User: The target is an FMN-binding protein from Actinomycetes, possibly a single domain of it.

Its sequence is: MTRTVKGSVVQTQFGPVQVQVTLNGNKITTIKALQTPQGGRSSWINKQAVPYLVQQTLTAQSAAIQGVGGATYTTEGWITSLQSALSK

The starting design, a 90-residue minibinder, is: NEKAEEKLAAIEVPFIIFEILDTAEMLAKNGASAIPTAIKQYRATVKSIKGVQDRIKDSNSKLGKRLYKILSILLKLAEKLIDKLEKALQ

Co-folded model of the target and the binder:
């Protein structure tokens, strides 16, 4: 059964982070960023970090991912929002 | 594998530099009241630097060794900034 679940919106000092996960049974088939921190350097860093967070999530099939160094708030918000989505 | 770890580290180094700069700009804009926040952010940056260094510390490639060296410079800078801010807070 395929289902799509939104994670919690995680507030950071640079704005909200939220992911959306699509599952087929227990397998994560898709994850995407619905919200990422906005503005200036943060927007650029988040754009560059998101593909790596996607890859790490699909490989790990869980929120237990390495993250992207230097993209601290995006990584932390991603993990927290993903944990929320997977608990639903 | 070593190549994948080096590729990620090569992207993480510029991100770490920008994170250091973002903290410095936030502090310059907001002044002394932002010192506790700046310390917290620099400590997260230190953790990121050390994490990347641990992943690439055994690299035999020129790129990996060069990235490790750059990260060591960034680590010393971030730790020095934390120390100065902690003393200013006292």
């Amino acid at each position: 059964m395929t289902r799509t679940v939104k994670g919690s919106v995680v507030q950071t000092q640079f704005g909200p982070v939220q992911v959306q996960v699509t599952l087929n049974g227990n397998k994560i088939t898709t994850i995407k960023a619905l919200q990422t921190p906005q503005g200036g350097r943060s927007s650029w860093i988040n754009k560059q970090a998101v593909p790596y967070l996607v890859q790490q999530t699909l490989t790990a099939q869980s929120a237990a991912i390495q993250g992207v160094g230097g993209a601290t708030y995006t990584t932390e918000g991603w993990i927290t929002s993903l944990q929320s989505a997977l608990s639903k | 594998n070593e190549k994948a770890e080096e590729k990620l580290a090569a992207i993480e180094v510029p991100f770490i530099i920008f994170e250091i700069l973002d903290t410095a700009e936030m502090l310059a804009k907001n002044g002394a009241s932002a010192i506790p926040t700046a310390i917290k952010q620099y400590r997260a940056t230190v953790k990121s630097i050390k994490g990347v260094q641990d992943r690439i510390k055994d690299s035999n490639s020129k790129l990996g060794k060069r990235l490790y060296k750059i990260l060591s410079i960034l680590l010393k800078l971030a730790e020095k900034l934390i120390d100065k801010l902690e003393k200013a807070l006292q």

What is the site like?

Advisor: The target offers a helical face carrying R41, S42, W44, I45, Q48, A49 and Y52. Beside it, a glycine-rich loop from Q66 to A71 leads into T72 and Y73, with Q13 and F14 on another loop. The binder meets this surface with helices 1 and 2. All structures and binding outcomes here are computed, not measured. Each step changes the template, meaning the best binder so far.

User: The first step is E19R, in helix 1. E19 rests on target G70 and hydrogen-bonds to T72's side chain and backbone. Does the variant bind more poorly than the template, or more strongly?

Advisor: More poorly, by prediction, so the template stays. R19 lies against target I45 and G70, and binder S48 gains a hydrogen bond to T72. In this setting, those contacts apparently do not repay the loss of glutamate's bonds.

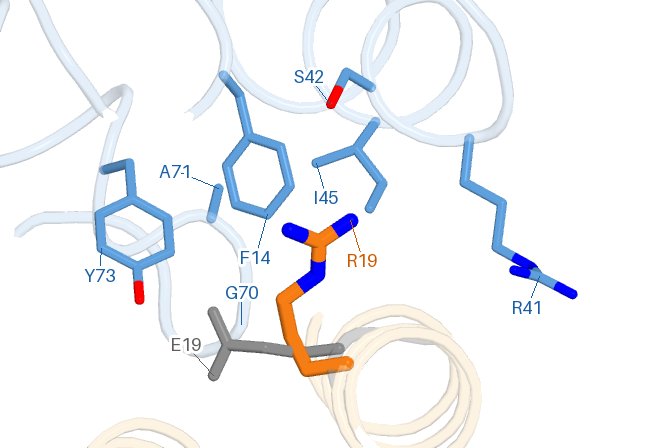
E19R near target F14, R41, S42, I45 and G70, with the old side chain gray, the new one orange and target residues blue. Throughout, dashed lines are the polar contacts of just the one model drawn; the description keeps to bonds found in a majority of the models.

User: Do I16N and E19Y together weaken or strengthen the grip? I16, in helix 1, grazes target G69 and G70, while E19 bonds to T72.

Advisor: They greatly weaken the predicted grip and are dropped. The binder has no reliable placement, so contacts cannot explain the loss or assign it to either change.

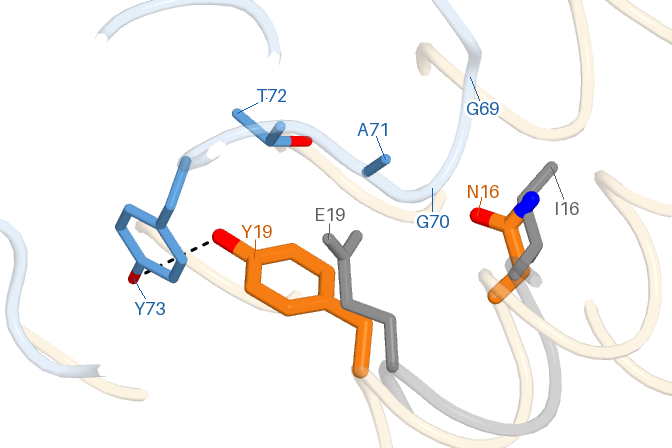
I16N and E19Y beside target G69 through Y73.

User: Are K7R and E19D expected to increase affinity? K7, in helix 1, only brushes target Y52, and E19 still holds T72.

Advisor: No, a decrease is expected. R7 finds no steady partner, and D19 scarcely reaches target G70 and T72. Aspartate keeps the charge but is probably too short for the hydrogen bonds, though K7R may also contribute.

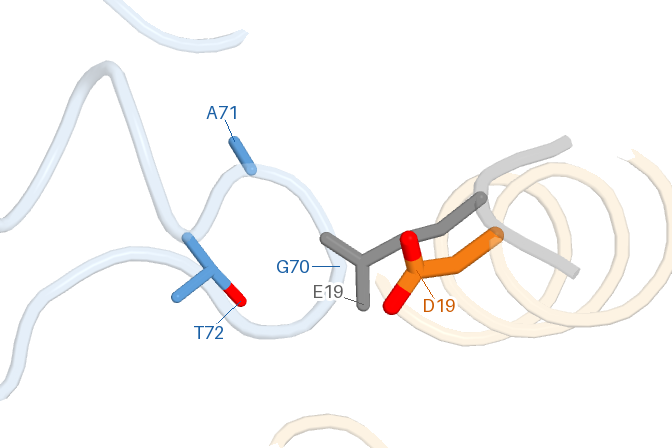
E19D beside target G70, A71 and T72.

User: E12, in helix 1, lies on target G69 and hydrogen-bonds to its backbone. Should E12L count as a gain-of-binding variant?

Advisor: No, it is predicted to lose a great deal of binding, and its position on the target becomes uncertain. Leucine's side chain cannot hydrogen-bond, so an anchor to the loop may be gone.

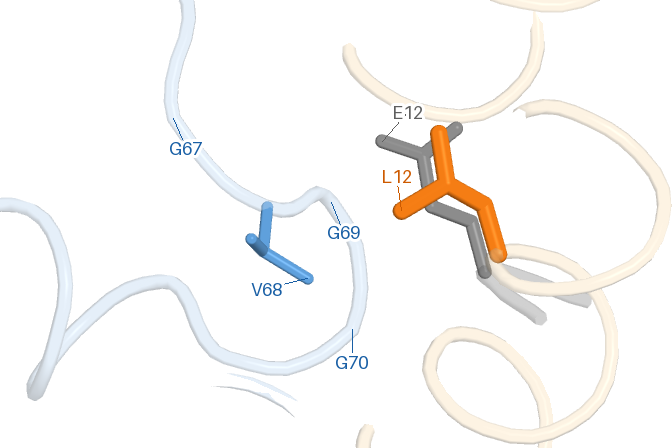
E12L beside target G67, V68, G69 and G70.

User: F15, in helix 1, sits against target W44, I45, Q48, A49, V68 and G70. Is F15L an upgrade?

Advisor: Yes, a predicted upgrade, and it enters the template. L15 touches target W44, I45 and G70. Reduced contact does not itself explain a gain, but a smaller hydrophobic side chain may fit more easily between the target's helix and loop.

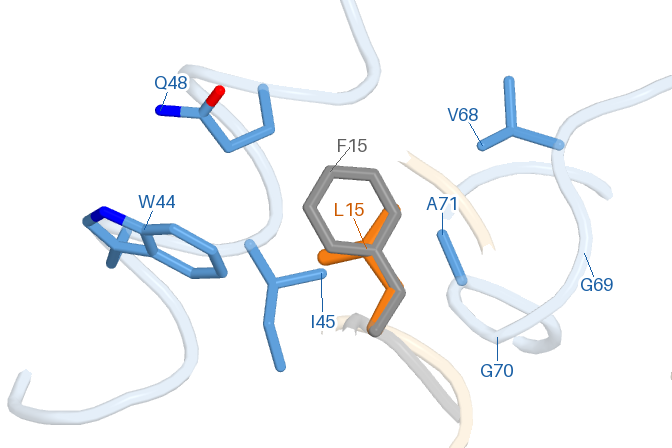
F15L among target W44, I45, Q48, V68 and G70.

User: S48, in helix 2, rests on target G69. Does S48D bind more poorly than the new template, or better?

Advisor: It is predicted to bind more poorly and is set aside. D48 keeps that contact and adds hydrogen bonds to target T72 and the G70 backbone. Taking a charge out of water may cost more here than those bonds return.

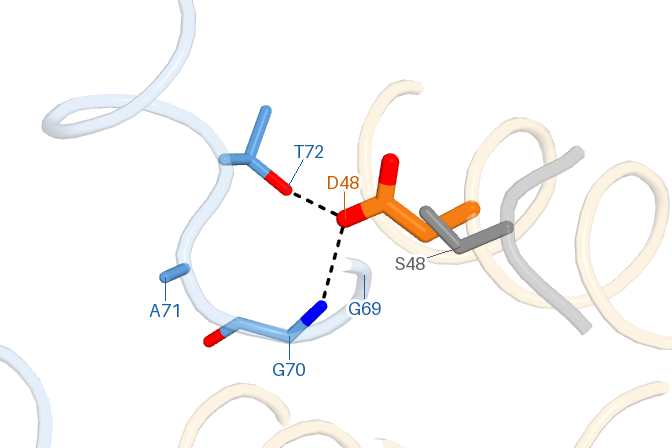
S48D beside target G69, G70, A71 and T72.

User: Do F18E and E19R weaken or strengthen the grip? F18, in helix 1, leans on target R41 and W44, and E19 contacts G70 and T72.

Advisor: They strengthen the modelled grip, and both join the template. E18 forms a salt bridge with target R41 and touches W44 and I45. R19 lies against target F14 and I45, hydrogen-bonding to S42 and the G70 backbone. Binder L21 now meets R41, and binder D22 trades its R41 salt bridge for a bond to that residue's backbone. Since E19R alone fares worse in the starting design, arginine seems to depend on its neighbours, perhaps needing the room that L15 and E18 leave.

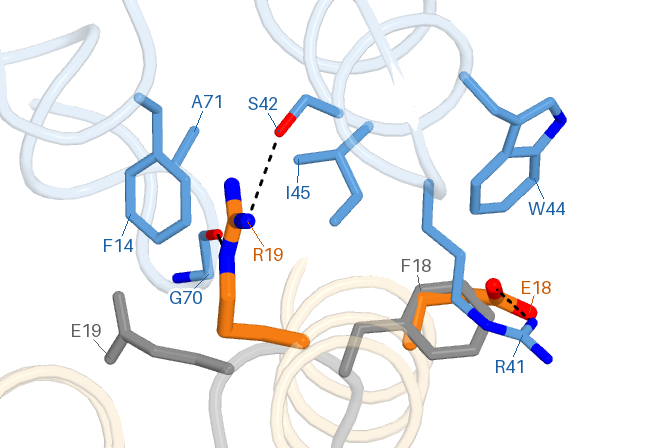
F18E and E19R among target F14, R41, S42, W44, I45 and G70.

User: Are E12F and S48Y expected to raise affinity? E12 touches target V68 and bonds to G69. In this template, S48 touches G69 and bonds to G70 and T72.

Advisor: No, a large decrease is expected, with no dependable bound arrangement. Aromatic rings may crowd the target loop and disrupt its hydrogen bonds, but the two changes cannot be separated.

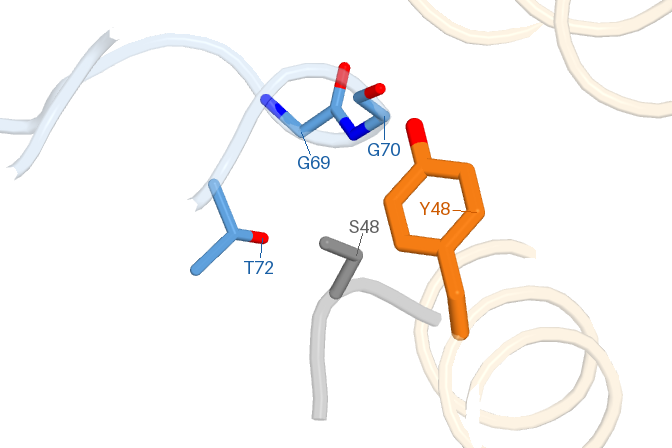
S48Y beside target G69, G70 and T72.

User: R55, in helix 2, lies against target Q66. Is R55N a gain-of-binding change?

Advisor: No, it loses predicted binding. N55 hardly reaches Q66, although binder E5 picks up a hydrogen bond to it. Asparagine is probably too short to replace arginine's packing.

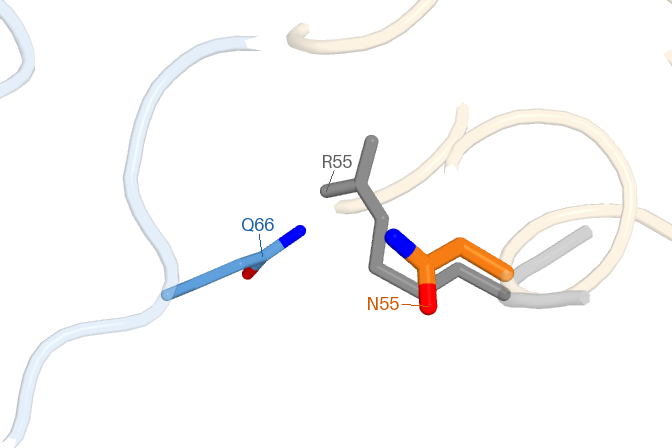
R55N beside target Q66.

User: Is I11L with E12S an upgrade? I11, in helix 1, contacts target Y52, and E12 contacts V68 and G69.

Advisor: No, a large predicted downgrade. L11 still meets Y52, and S12 keeps the G69 backbone bond but loses V68. Binder R19 also loses its bond to G70, and S48 its contact with G69. Serine may support the loop less well, though I11L could share the blame.

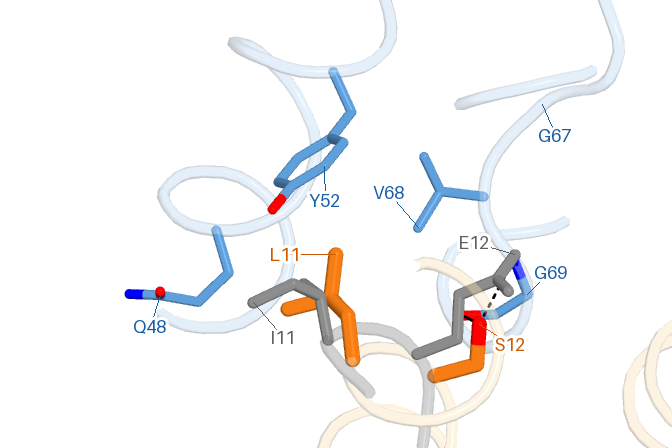
I11L and E12S near target Y52, V68 and G69.

User: D22, in helix 1, touches target R41 and bonds to its backbone. Does D22S bind less well than the template, or better?

Advisor: Less well, as computed. S22 still touches R41, and binder E25 now packs there too, but the backbone bond is gone. Losing that bond, or a negative charge near arginine, is the likely cost.

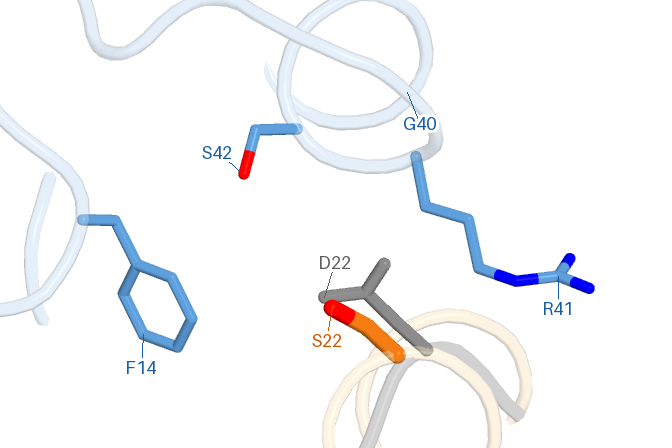
D22S near target F14, G40, R41 and S42.

User: Do E5A and S48D loosen or tighten the grip? E5, in helix 1, has no steady target contact. S48 touches target G69 and bonds to G70 and T72.

Advisor: They tighten the predicted grip, and both enter the template. A5 has no steady partner either, and D48 makes the same contacts as serine, so contacts do not explain the gain. S48D alone fares worse on an earlier template, so the difference could come from E5A or from the new surroundings, where R19 might offset aspartate's charge.

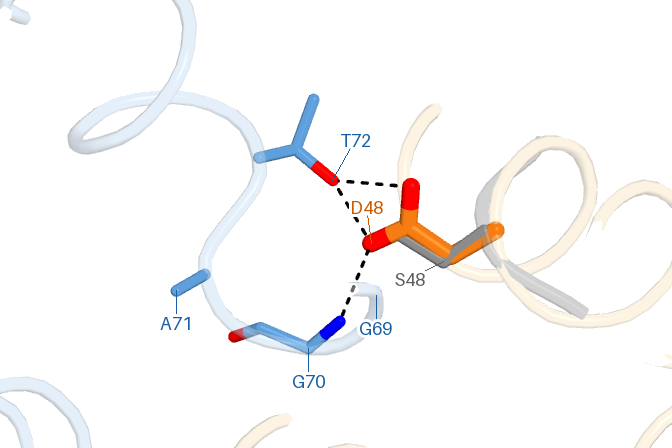
S48D near target G69, G70, A71 and T72.

User: Should E18R with D22S increase affinity? E18 pairs with target R41 and touches W44 and I45, while D22 bonds to the R41 backbone.

Advisor: No, a steep decrease is expected. R18 keeps only W44, and S22 merely touches R41. Removing two acids and adding a positive charge beside the target's arginine probably turns attraction into repulsion.

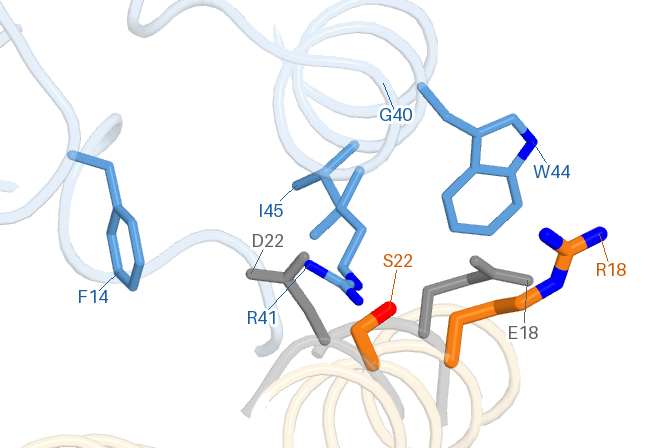
E18R and D22S near target R41, W44 and I45.

User: R19 touches target F14 and I45 and bonds to S42 and G70. Does the reversal R19E gain binding?

Advisor: No, predicted binding falls sharply. E19 touches G70 and recovers its T72 bonds but gives up F14, I45 and S42. Binder D22 returns from its backbone bond to a salt bridge with R41. This single change shows that arginine matters in this template, probably by linking the target's helix and both loops.

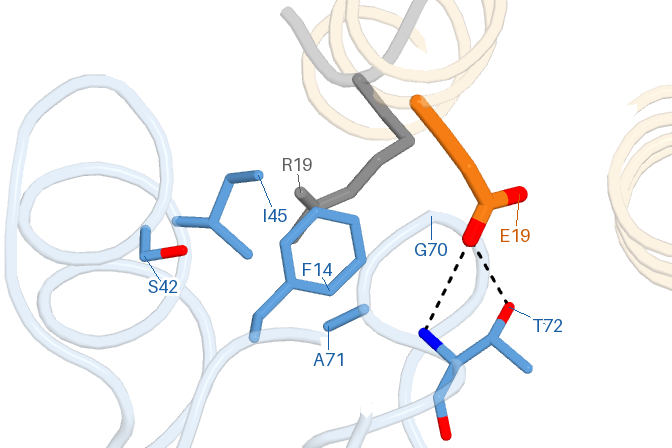
R19E among target F14, S42, I45, G70 and T72.

User: Is R19Q, replacing the same arginine with the same contacts, an upgrade?

Advisor: No, a major downgrade in the predictions. Q19 behaves like glutamate, touching target G70 and bonding to T72. Because glutamine is neutral, negative charge alone cannot explain both losses. Arginine's reach and positive charge are the likelier missing features.

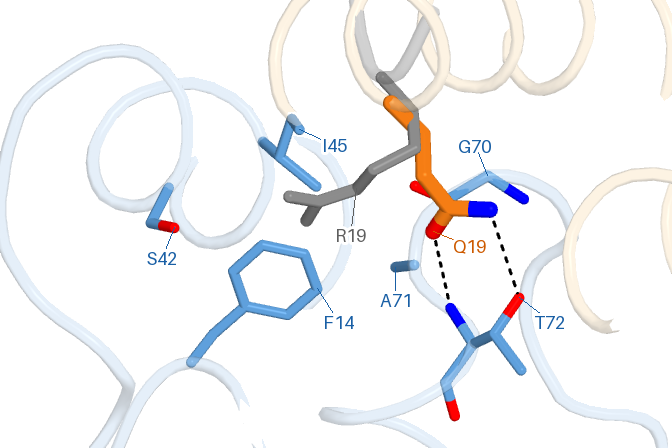
R19Q among target F14, S42, I45, G70 and T72.

User: With L15I and R19W, is binding poorer or stronger than the template's? L15 now touches target W44, I45, Q48, A49 and G70, and R19 spans F14, S42, I45 and G70.

Advisor: Far poorer, as modelled. I15 loses W44 and A49. W19 keeps F14 and the G70 bond and reaches target Y73, but misses S42 and I45. Both changes seem to loosen contact with the target's helical face, in unknown shares.

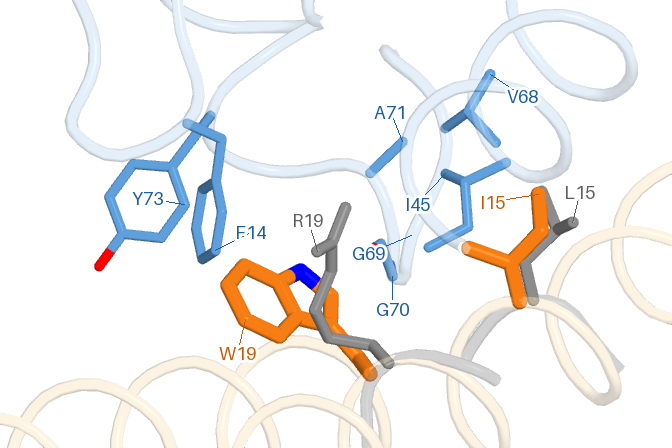
L15I and R19W near target F14, I45, G70 and Y73.

User: Starting from those same contacts, does L15I with R19E weaken or strengthen the grip?

Advisor: It weakens the computed grip greatly. I15 keeps leucine's partners except target A49, while E19 only rests on G70. R19E alone causes a large predicted loss, so this says little about isoleucine.

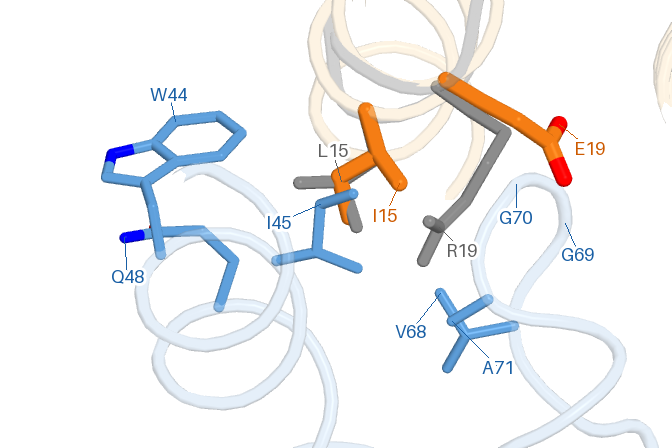
L15I and R19E near target W44, I45, Q48 and G70.

User: In helix 2, A44 touches target Y73 and R55 touches target Q66. Are A44L and R55Q expected to increase affinity?

Advisor: No, a large decrease is expected. L44 meets target T72 as well as Y73, and Q55 hydrogen-bonds to Q66, so the contacts offer no clear cause. Leucine may be too bulky, or glutamine a poor substitute for arginine's length and charge.

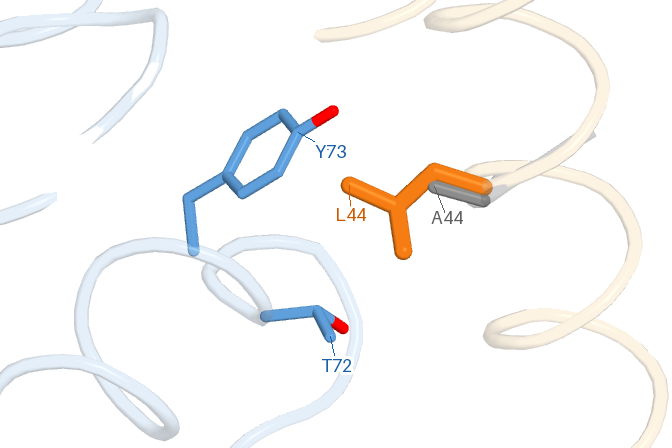
A44L beside target T72 and Y73.

User: Which design is best overall?

Advisor: The template carrying E5A, F15L, F18E, E19R and S48D. It is predicted to bind far better than the start, with a confidently modelled interface.

Its sequence is: NEKAAEKLAAIEVPLIIERILDTAEMLAKNGASAIPTAIKQYRATVKDIKGVQDRIKDSNSKLGKRLYKILSILLKLAEKLIDKLEKALQ

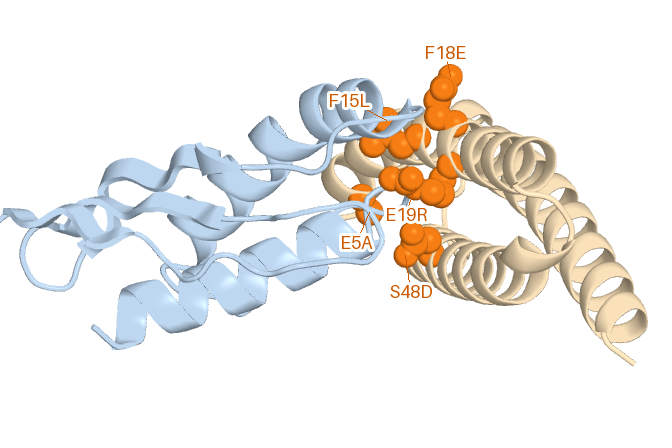
The final complex, with the target pale blue, the binder pale orange and side chains that differ from the start as orange spheres.

User: What does this target want from a binder?

Advisor: On helix 1, the predictions favor leucine over phenylalanine at 15, against target W44 and I45. They favor acids at 18 and 22 around target R41, which the unvaried binder E25 also pairs with. Alongside L15 and E18, they favor arginine at 19, reaching target F14, S42, I45 and G70.

Along the target's glycine-rich loop, they favor glutamate at binder position 12 for V68 and the G69 backbone, a small hydrogen-bonding side chain at 48, and a long arginine at 55 against Q66. Aspartate at 48 is favored only together with E5A on the later template.

The predictions argue against hydrophobic replacements at 12, shortening R55, and giving up D22 or R19 once this network forms. Positive charge at 18 and bulk at binder positions 44 or 48 also look worth avoiding, though that evidence comes only from paired changes.